The target is a bacterial HTH luxR-type domain-containing protein.

Target sequence: MAHSRGNTALTFEPVESGRKQASQITPRQSQILKMVAMGHTNREIAVSLKISVRTVEVHRFNLMRRLNARNVAQLLRQSLRHGLLPASFGKR

Starting minibinder sequence: SPEEAAREFARRAKRLIRIFAEEGADDGSPPNEIDITIDIIVNMQISFLKEEFGDYLSDEQIAEIAESAKAEVLQ

Structure prediction before any mutation:
């Protein structure tokens, strides 16, 4: 009847969605995220990556959706939270 | 050059401080959201500076650039 209590320690921790999001952004999204974190405009990013501004906008939009961000500040907060940006997190 | 790196660092830090002041100050986020401080912004830019200029600048030079720029930004 109650032999399932042993599965309470099913270690829910290993399947954290934050870890999944951090490991699944594309290399291009990572490049763009870093350039956004450097304060670069979409035009500066497009020049650096040799792609169109429109393409940068699409990548940035998809990145913001993946991280559930509505603006750049939220994007950067979520990126730091998920370990996608170097910020000596943990040494706060 | 070290001078160019210092100017770029300060420019990036100032832009980010503006972004966080204007866009992300209070949006009703959960209470455990990461607070973005000037120290976090500076540390993030130090890491980028090391990646970009690490072949030309020592860690000590990078730290001096960051400290000088941090002082300028706090004005």
């Amino acid at each position: 009847m109650a032999h399932s209590r042993g599965n309470t320690a099913l270690t829910f921790e290993p399947v954290e969605s934050g870890r999944k999001q951090a490991s699944q952004i594309t290399p291009r999204q990572s490049q763009i995220l870093k350039m956004v974190a450097m304060g670069h405009t979409n035009r500066e990013i497009a020049v650096s990556l040799k792609i169109s501004v429109r393409t940068v906008e699409v990548h940035r939009f998809n990145l913001m959706r993946r991280l559930n961000a509505r603006n750049v500040a939220q994007l950067l907060r979520q990126s730091l939270r998920h370990g996608l940006l170097p910020a000596s997190f943990g040494k706060r | 050059s070290p001078e160019e790196a210092a100017r770029e660092f300060a420019r990036r830090a100032k832009r980010l401080i503006r972004i966080f002041a204007e866009e992300g100050a209070d949006d009703g986020s959960p209470p455990n959201e990461i607070d973005i401080t000037i120290d976090i912004i500076v540390n993030m830019q130090i890491s980028f500076l090391k990646e970009e200029f690490g072949d030309y600048l020592s860690d000590e030079q990078i730290a001096e650039i960051a400290e000088s720029a941090k002082a300028e930004v706090l004005q």

All structures and binding outcomes described here are computed, and none has been measured.

The first variant is R15->L, in the binder's helix 1. In the starting design, our initial reference, R15 lies against the target's G39, hydrogen-bonds to its backbone and forms a salt bridge with target E44. The variant underperforms in silico, and no reliable bound structure emerges. Leucine offers neither a charge nor a side-chain hydrogen bond, which probably explains the loss.

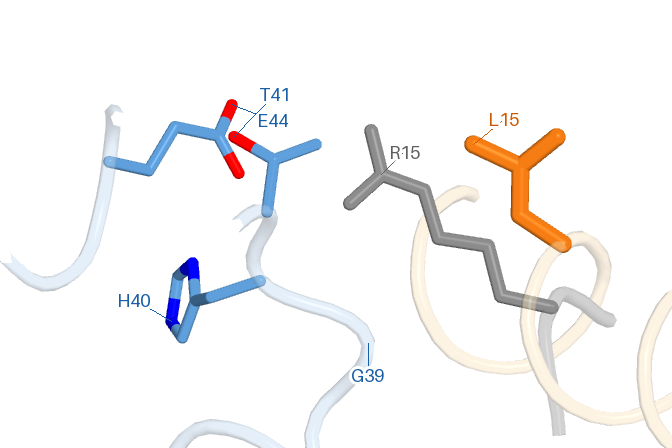
R15->L beside target G39, H40, T41 and E44, with the old side chain in gray, the new one in orange and target residues in blue. Here and below, any dashes link polar atoms that lie close in one sampled model; the discussion ignores those that don't recur across predictions.

On helix 2, I36->E replaces an isoleucine that rests against the target's R77. The result is expected to be a weaker binder than the reference, and its placement is uncertain. Glutamate beside arginine could form a salt bridge, but arginine also has a hydrocarbon stem, and nonpolar packing against it may be worth more here.

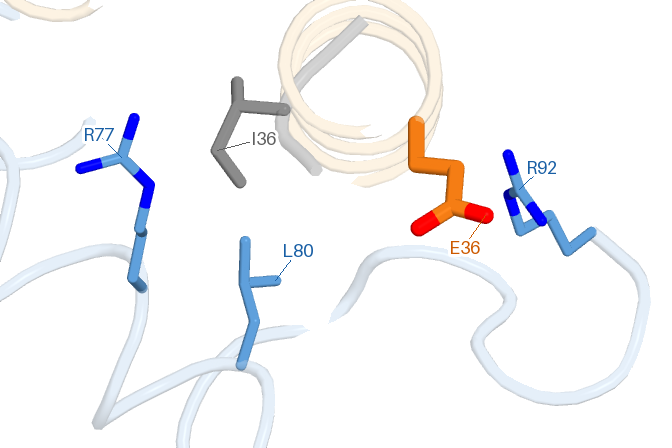
I36->E, laid onto the earlier design's pose, with target R77, L80 and R92.

R15->N + G24->Y changes the arginine that holds target G39 and E44, along with a helix 1 glycine that only grazes target A73 and R77. This pair underperforms in silico, with no dependable model of the complex. Asparagine is polar but short and uncharged, so it probably cannot stand in for arginine. Tyrosine may also crowd the space beside the glycine.

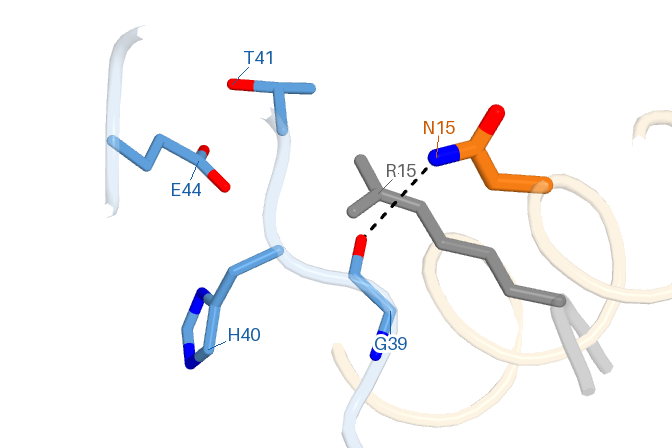
R15->N with target G39, H40, T41 and E44.

F48->L alters a helix 2 phenylalanine whose ring sits against the target's K34, A37, M38 and P86. The variant outperforms the reference in silico by a wide margin and takes its place. Leucine keeps the contacts with A37, M38 and P86. Helix 1 adjusts too: binder R12 gains packing and a hydrogen bond with target H40, while binder F20 loses touch with target L76. A smaller hydrophobic side chain may fit this patch better and let the whole binder settle differently.

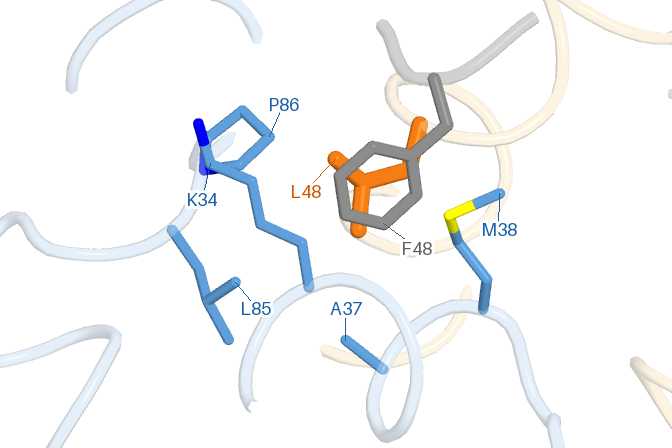
F48->L among target K34, A37, M38, L85 and P86.

With L48 carried forward, the next variant is R12->G + L48->F + K50->R. R12 in helix 1 touches target M38, G39 and H40, L48 meets target A37, M38 and P86, and K50 in helix 2 has no lasting partner. A much weaker binder is expected. G12 hardly reaches the target, F48 resumes its old contacts and R50 just brushes target R92. The salt bridge from binder R11 to target E44 also disappears. Undoing the leucine probably hurts, and removing the R12 side chain may add to the cost.

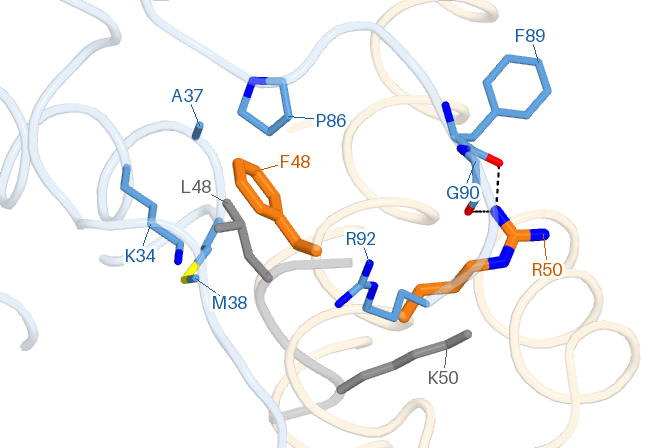
L48->F + K50->R with target K34, A37, M38, P86, F89, G90 and R92.

R11->I + L16->Q + M44->Q spans helices 1 and 2. Binder R11 pairs with target E44, L16 lies against target A37 and L76, and M44 nestles among target A37, L80, L85 and P86. The variant underperforms badly in silico and has no clear binding mode. The likely trouble is that polar amides now face hydrophobic surfaces while a salt bridge is removed, though the effects cannot be separated.

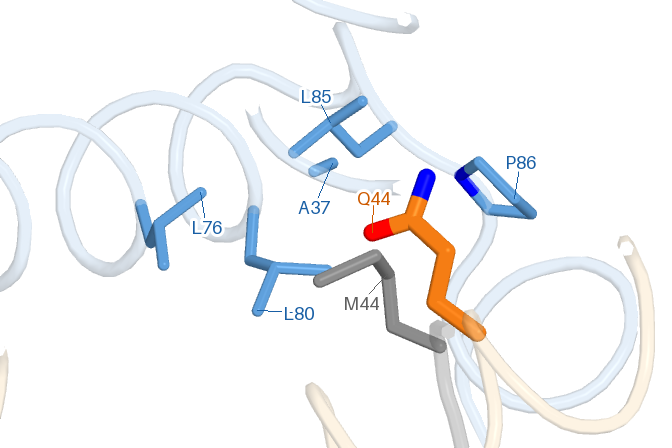
M44->Q, laid onto the earlier design's pose, among target A37, L76, L80, L85 and P86.

E23->Q swaps an acid for its amide near the end of helix 1, where E23 touches target N71 and hydrogen-bonds to the backbone of target V72 and A73. This variant is expected to be a far weaker binder, and it cannot be placed with confidence. A carboxylate is a good acceptor for backbone NH groups, and neutral glutamine may hold them too loosely without support from nearby residues.

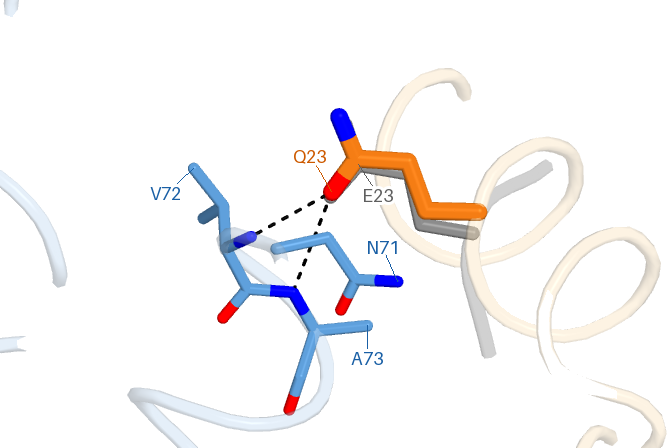
E23->Q beside target N71, V72 and A73.

E23->Q + K50->R makes the same substitution opposite target N71, V72 and A73, and also changes the helix 2 lysine that has no stable contact. In silico it underperforms the reference heavily. The bound arrangement is again unresolved, so arginine at this distant position does not appear to make up for the change at 23.

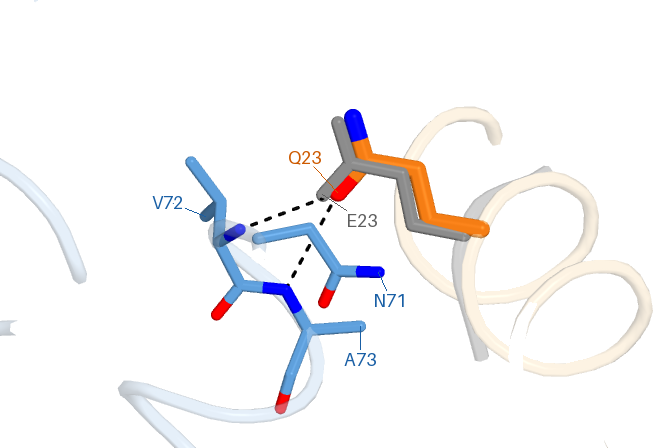
The E23->Q substitution of this pair, with target N71, V72 and A73.

E23->L puts a nonpolar side chain in place of the glutamate that bonds to the backbone of target V72 and A73. The expectation is a much weaker binder, with no trustworthy pose. Leucine's side chain cannot hydrogen-bond, so it would probably leave those backbone groups without a partner.

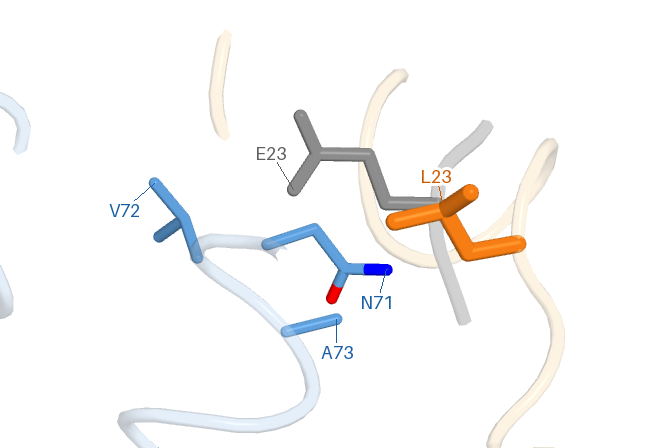
E23->L facing target N71, V72 and A73.

S29->Y sits in the loop between helices 1 and 2, where the serine hydrogen-bonds to target R81. The variant underperforms sharply in silico. Tyrosine leans on target R77 instead, while binder E33 loses its salt bridge to R81 and the backbone of binder G24 loses its hydrogen bond to R77. In this reference, the ring seems to displace more useful polar contacts than it replaces.

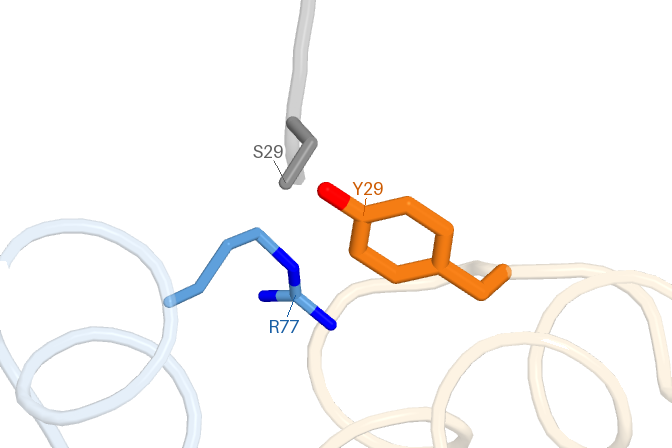
S29->Y beside target R77, with the old binder laid onto the new pose.

E23->Q + G24->S changes neighbors in helix 1. E23 bonds to the backbone of target V72 and A73, and G24 bonds through its own backbone to target R77. The pair is expected to be a stronger binder and becomes the reference. Q23 keeps the glutamate's contacts, and S24 hydrogen-bonds to R77. Binder E33 moves its salt bridge from target R81 to R77, and binder D27 gains a hydrogen bond to target N71. Since E23->Q alone fares poorly against the same reference, the serine makes the difference, perhaps by securing R77 and steadying the helix. Whether glutamine adds anything is unknown.

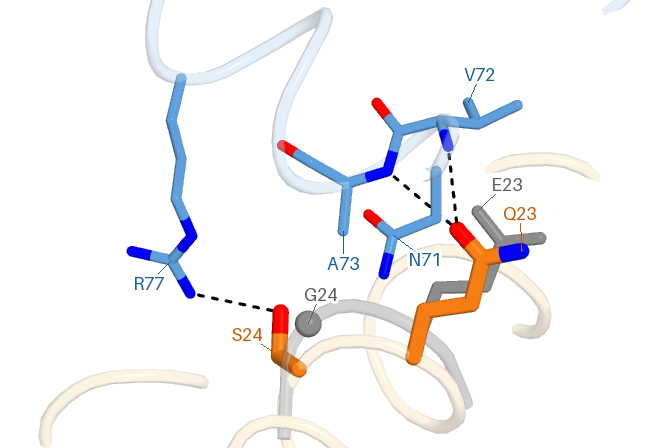
E23->Q + G24->S with target N71, V72, A73 and R77.

The reference now carries Q23, S24 and L48. F20->Q + Q23->K + E51->R replaces a helix 1 ring lying on target A73 and R77, the glutamine bonded to target V72 and A73, and a helix 2 glutamate paired with target K34. It underperforms greatly in silico, leaving no convincing complex. Any of these could contribute: aromatic packing is removed, lysine's side chain cannot accept hydrogen bonds, and arginine brings a positive charge toward K34.

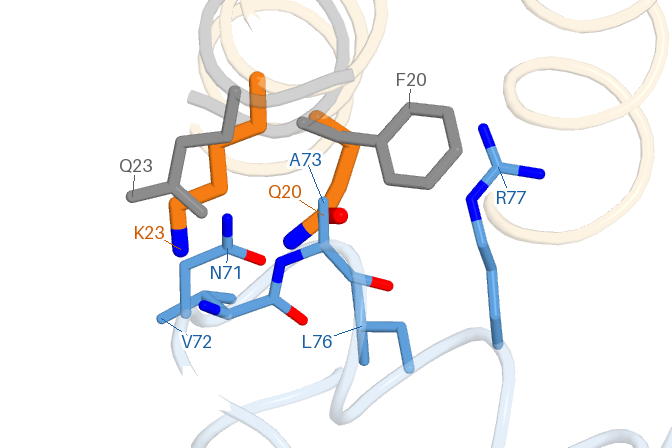
F20->Q + Q23->K, laid onto the earlier design's pose, with target N71, V72, A73, L76 and R77.

In R12->Q + L48->M, the outgoing arginine touches target G39 and H40, and the leucine touches target K34, M38 and P86. This is expected to be a far weaker binder, and its position on the target is unclear. Glutamine lacks arginine's reach and charge, and flexible methionine may fill the patch less snugly than leucine, but neither can be singled out.

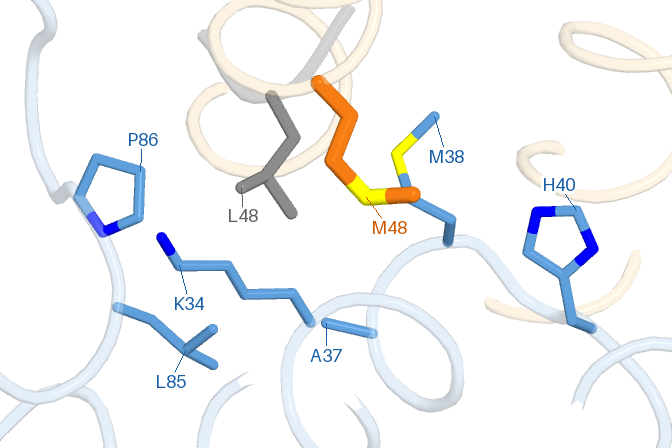
L48->M, laid onto the earlier design's pose, among target K34, A37, M38, H40, L85 and P86.

R12->I + F20->Q + D27->L runs along helix 1. R12 contacts target G39 and H40, F20 covers target A73 and R77, and D27 hydrogen-bonds to target N71 and Q74. The variant underperforms by a large margin in silico and yields no reliable pose. Each substitution reverses the polarity of its site, which plausibly spoils the match between this helix and the target.

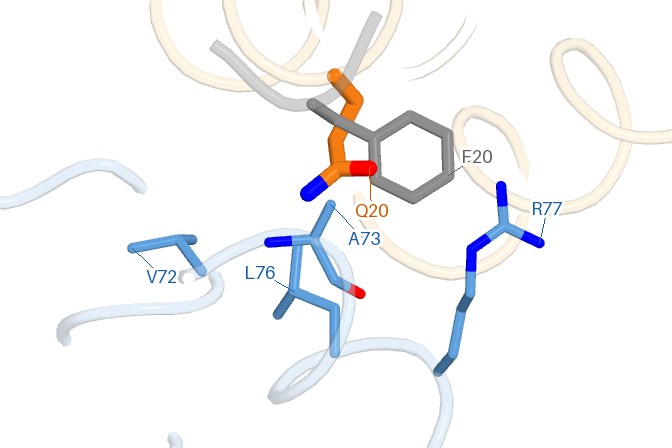
F20->Q, laid onto the earlier design's pose, with target V72, A73, L76 and R77.

L16->F + S47->V + D59->A makes a change in each helix. L16 sits against target A37 and L76, S47 touches target P86, and D59 has no persistent contact. A much weaker binder is expected, with no well-defined complex. Phenylalanine may be too bulky for position 16, and branched valine could fit awkwardly beside P86, though neither idea is tested alone.

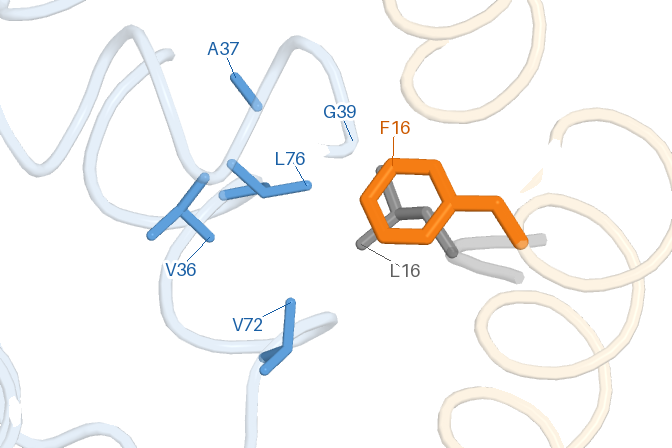
L16->F among target V36, A37, G39, V72 and L76.

L48->A trims the leucine that meets target K34, M38 and P86 down to a methyl group. In silico, the variant underperforms severely. Alanine touches target M38 and F89 but gives up K34 and P86. Binder S47 also loses P86, and binder M44 loses target A37. Together with the phenylalanine result, this suggests that position 48 needs an intermediate size, large enough to fill the space without crowding it.

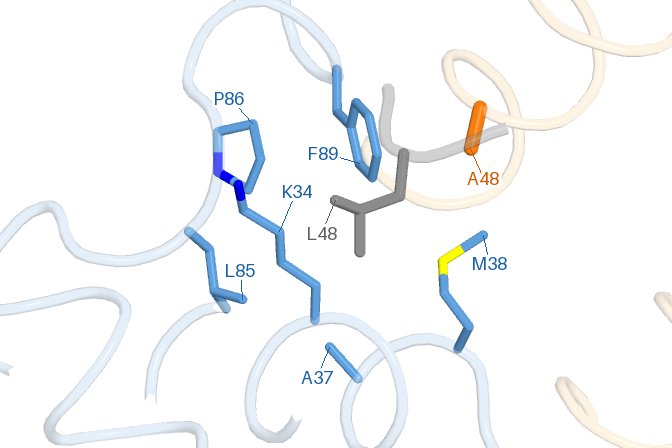
L48->A with target K34, A37, M38, L85, P86 and F89.

S29->Y + I46->K + K50->R changes the loop serine, which now only skims target R77, and two helix 2 residues with no regular partners. The variant outperforms the reference in silico, and all three substitutions are carried forward. Y29 lies against R77, K46 meets target F89, and R50 rests on target F89 and R92 while hydrogen-bonding to the backbone of target G90. Binder N43 and D59 also pick up target S88 and F89, respectively.

The long side chains may help hold the target's C-terminal loop. Tyrosine may also cost less than before, since the R81 contacts it disrupted earlier are already gone. No substitution can take the credit alone, and both S29->Y and K50->R appear in earlier variants that underperform.

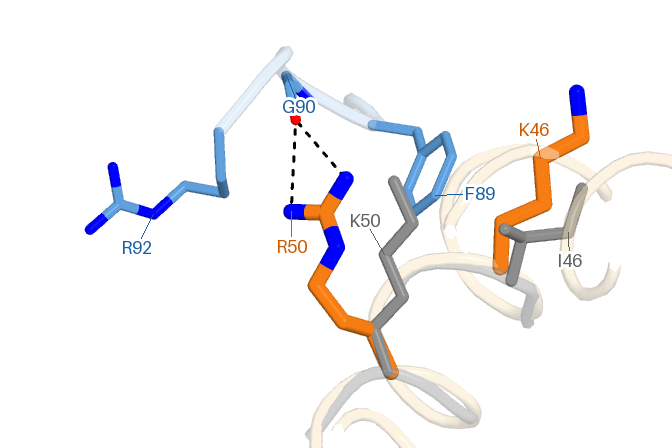
I46->K + K50->R beside target F89, G90 and R92.

L16->I + L48->V replaces two leucines with other branched hydrophobic residues. L16 touches target A37, G39 and L76, and L48 touches target K34, A37, M38 and P86. The variant performs about the same in silico, so the reference stays. I16 retains the same partners, while V48 keeps M38 and P86. Both sites seem to tolerate modest aliphatic changes, at least in combination.

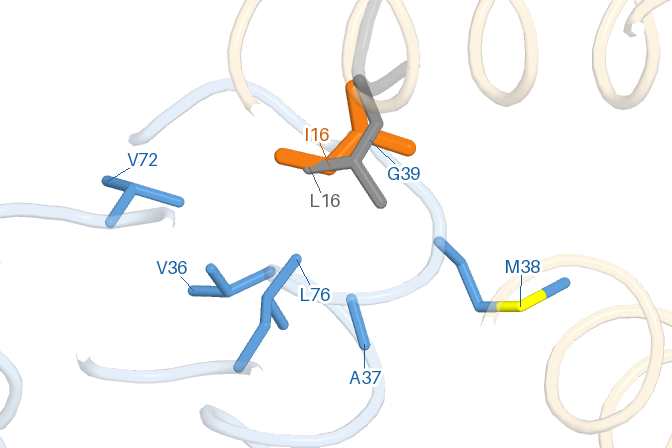
L16->I among target V36, A37, M38, G39, V72 and L76.

E51->D shortens the helix 2 acid that forms a salt bridge with target K34. It is expected to bind about as well as the reference, which is retained. Aspartate makes no consistent contact with the target, so the bridge probably contributes little, as is common for charge pairs exposed to water.

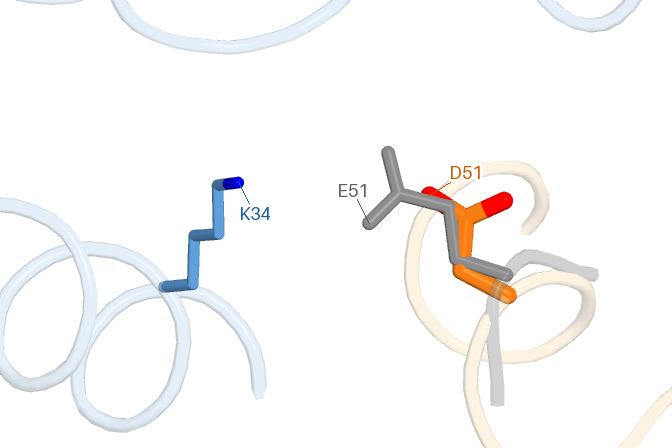
E51->D with target K34.

The best design overall combines E23->Q + G24->S + S29->Y + I46->K + F48->L + K50->R. It is expected to be a much stronger binder than the starting design, and its interface is predicted with confidence.

Final sequence: SPEEAAREFARRAKRLIRIFAEQSADDGYPPNEIDITIDIIVNMQKSLLREEFGDYLSDEQIAEIAESAKAEVLQ

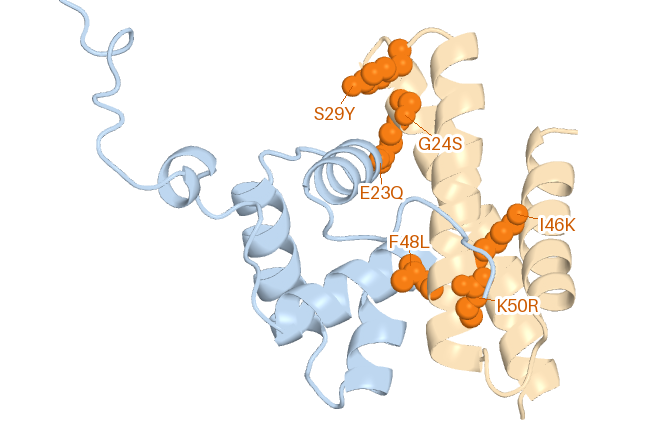
The final complex, with the target in pale blue, the binder in pale orange and side chains that differ from the start as orange spheres.

Against this target, the predictions favor a hydrophobic center with polar anchors around it. Binder positions 16, 20, 44 and 48 cover the target's A37, M38, A73, L76, L80 and P86. Medium aliphatic side chains suit 16 and 48: leucine at both, or isoleucine and valine together. F20 and M44 look worth keeping, though they are only changed alongside other residues.

Around that center, the predictions favor arginine at binder position 15, and probably at 11 and 12, facing target G39, H40 and E44. Position 23 needs a hydrogen-bond acceptor for the backbone of target V72 and A73, with glutamine favored only alongside S24. Binder S24, Y29 and E33 gather around target R77, while K46 and R50 reach the target's loop around F89. The salt bridge from position 51 appears optional.

The predictions disfavor phenylalanine or alanine at 48, leucine at 15 or 23, glutamate at 36, and combinations that put polar residues in the hydrophobic center. Q23 and Y29 are best not introduced alone, since each underperforms that way in silico despite belonging to the best design.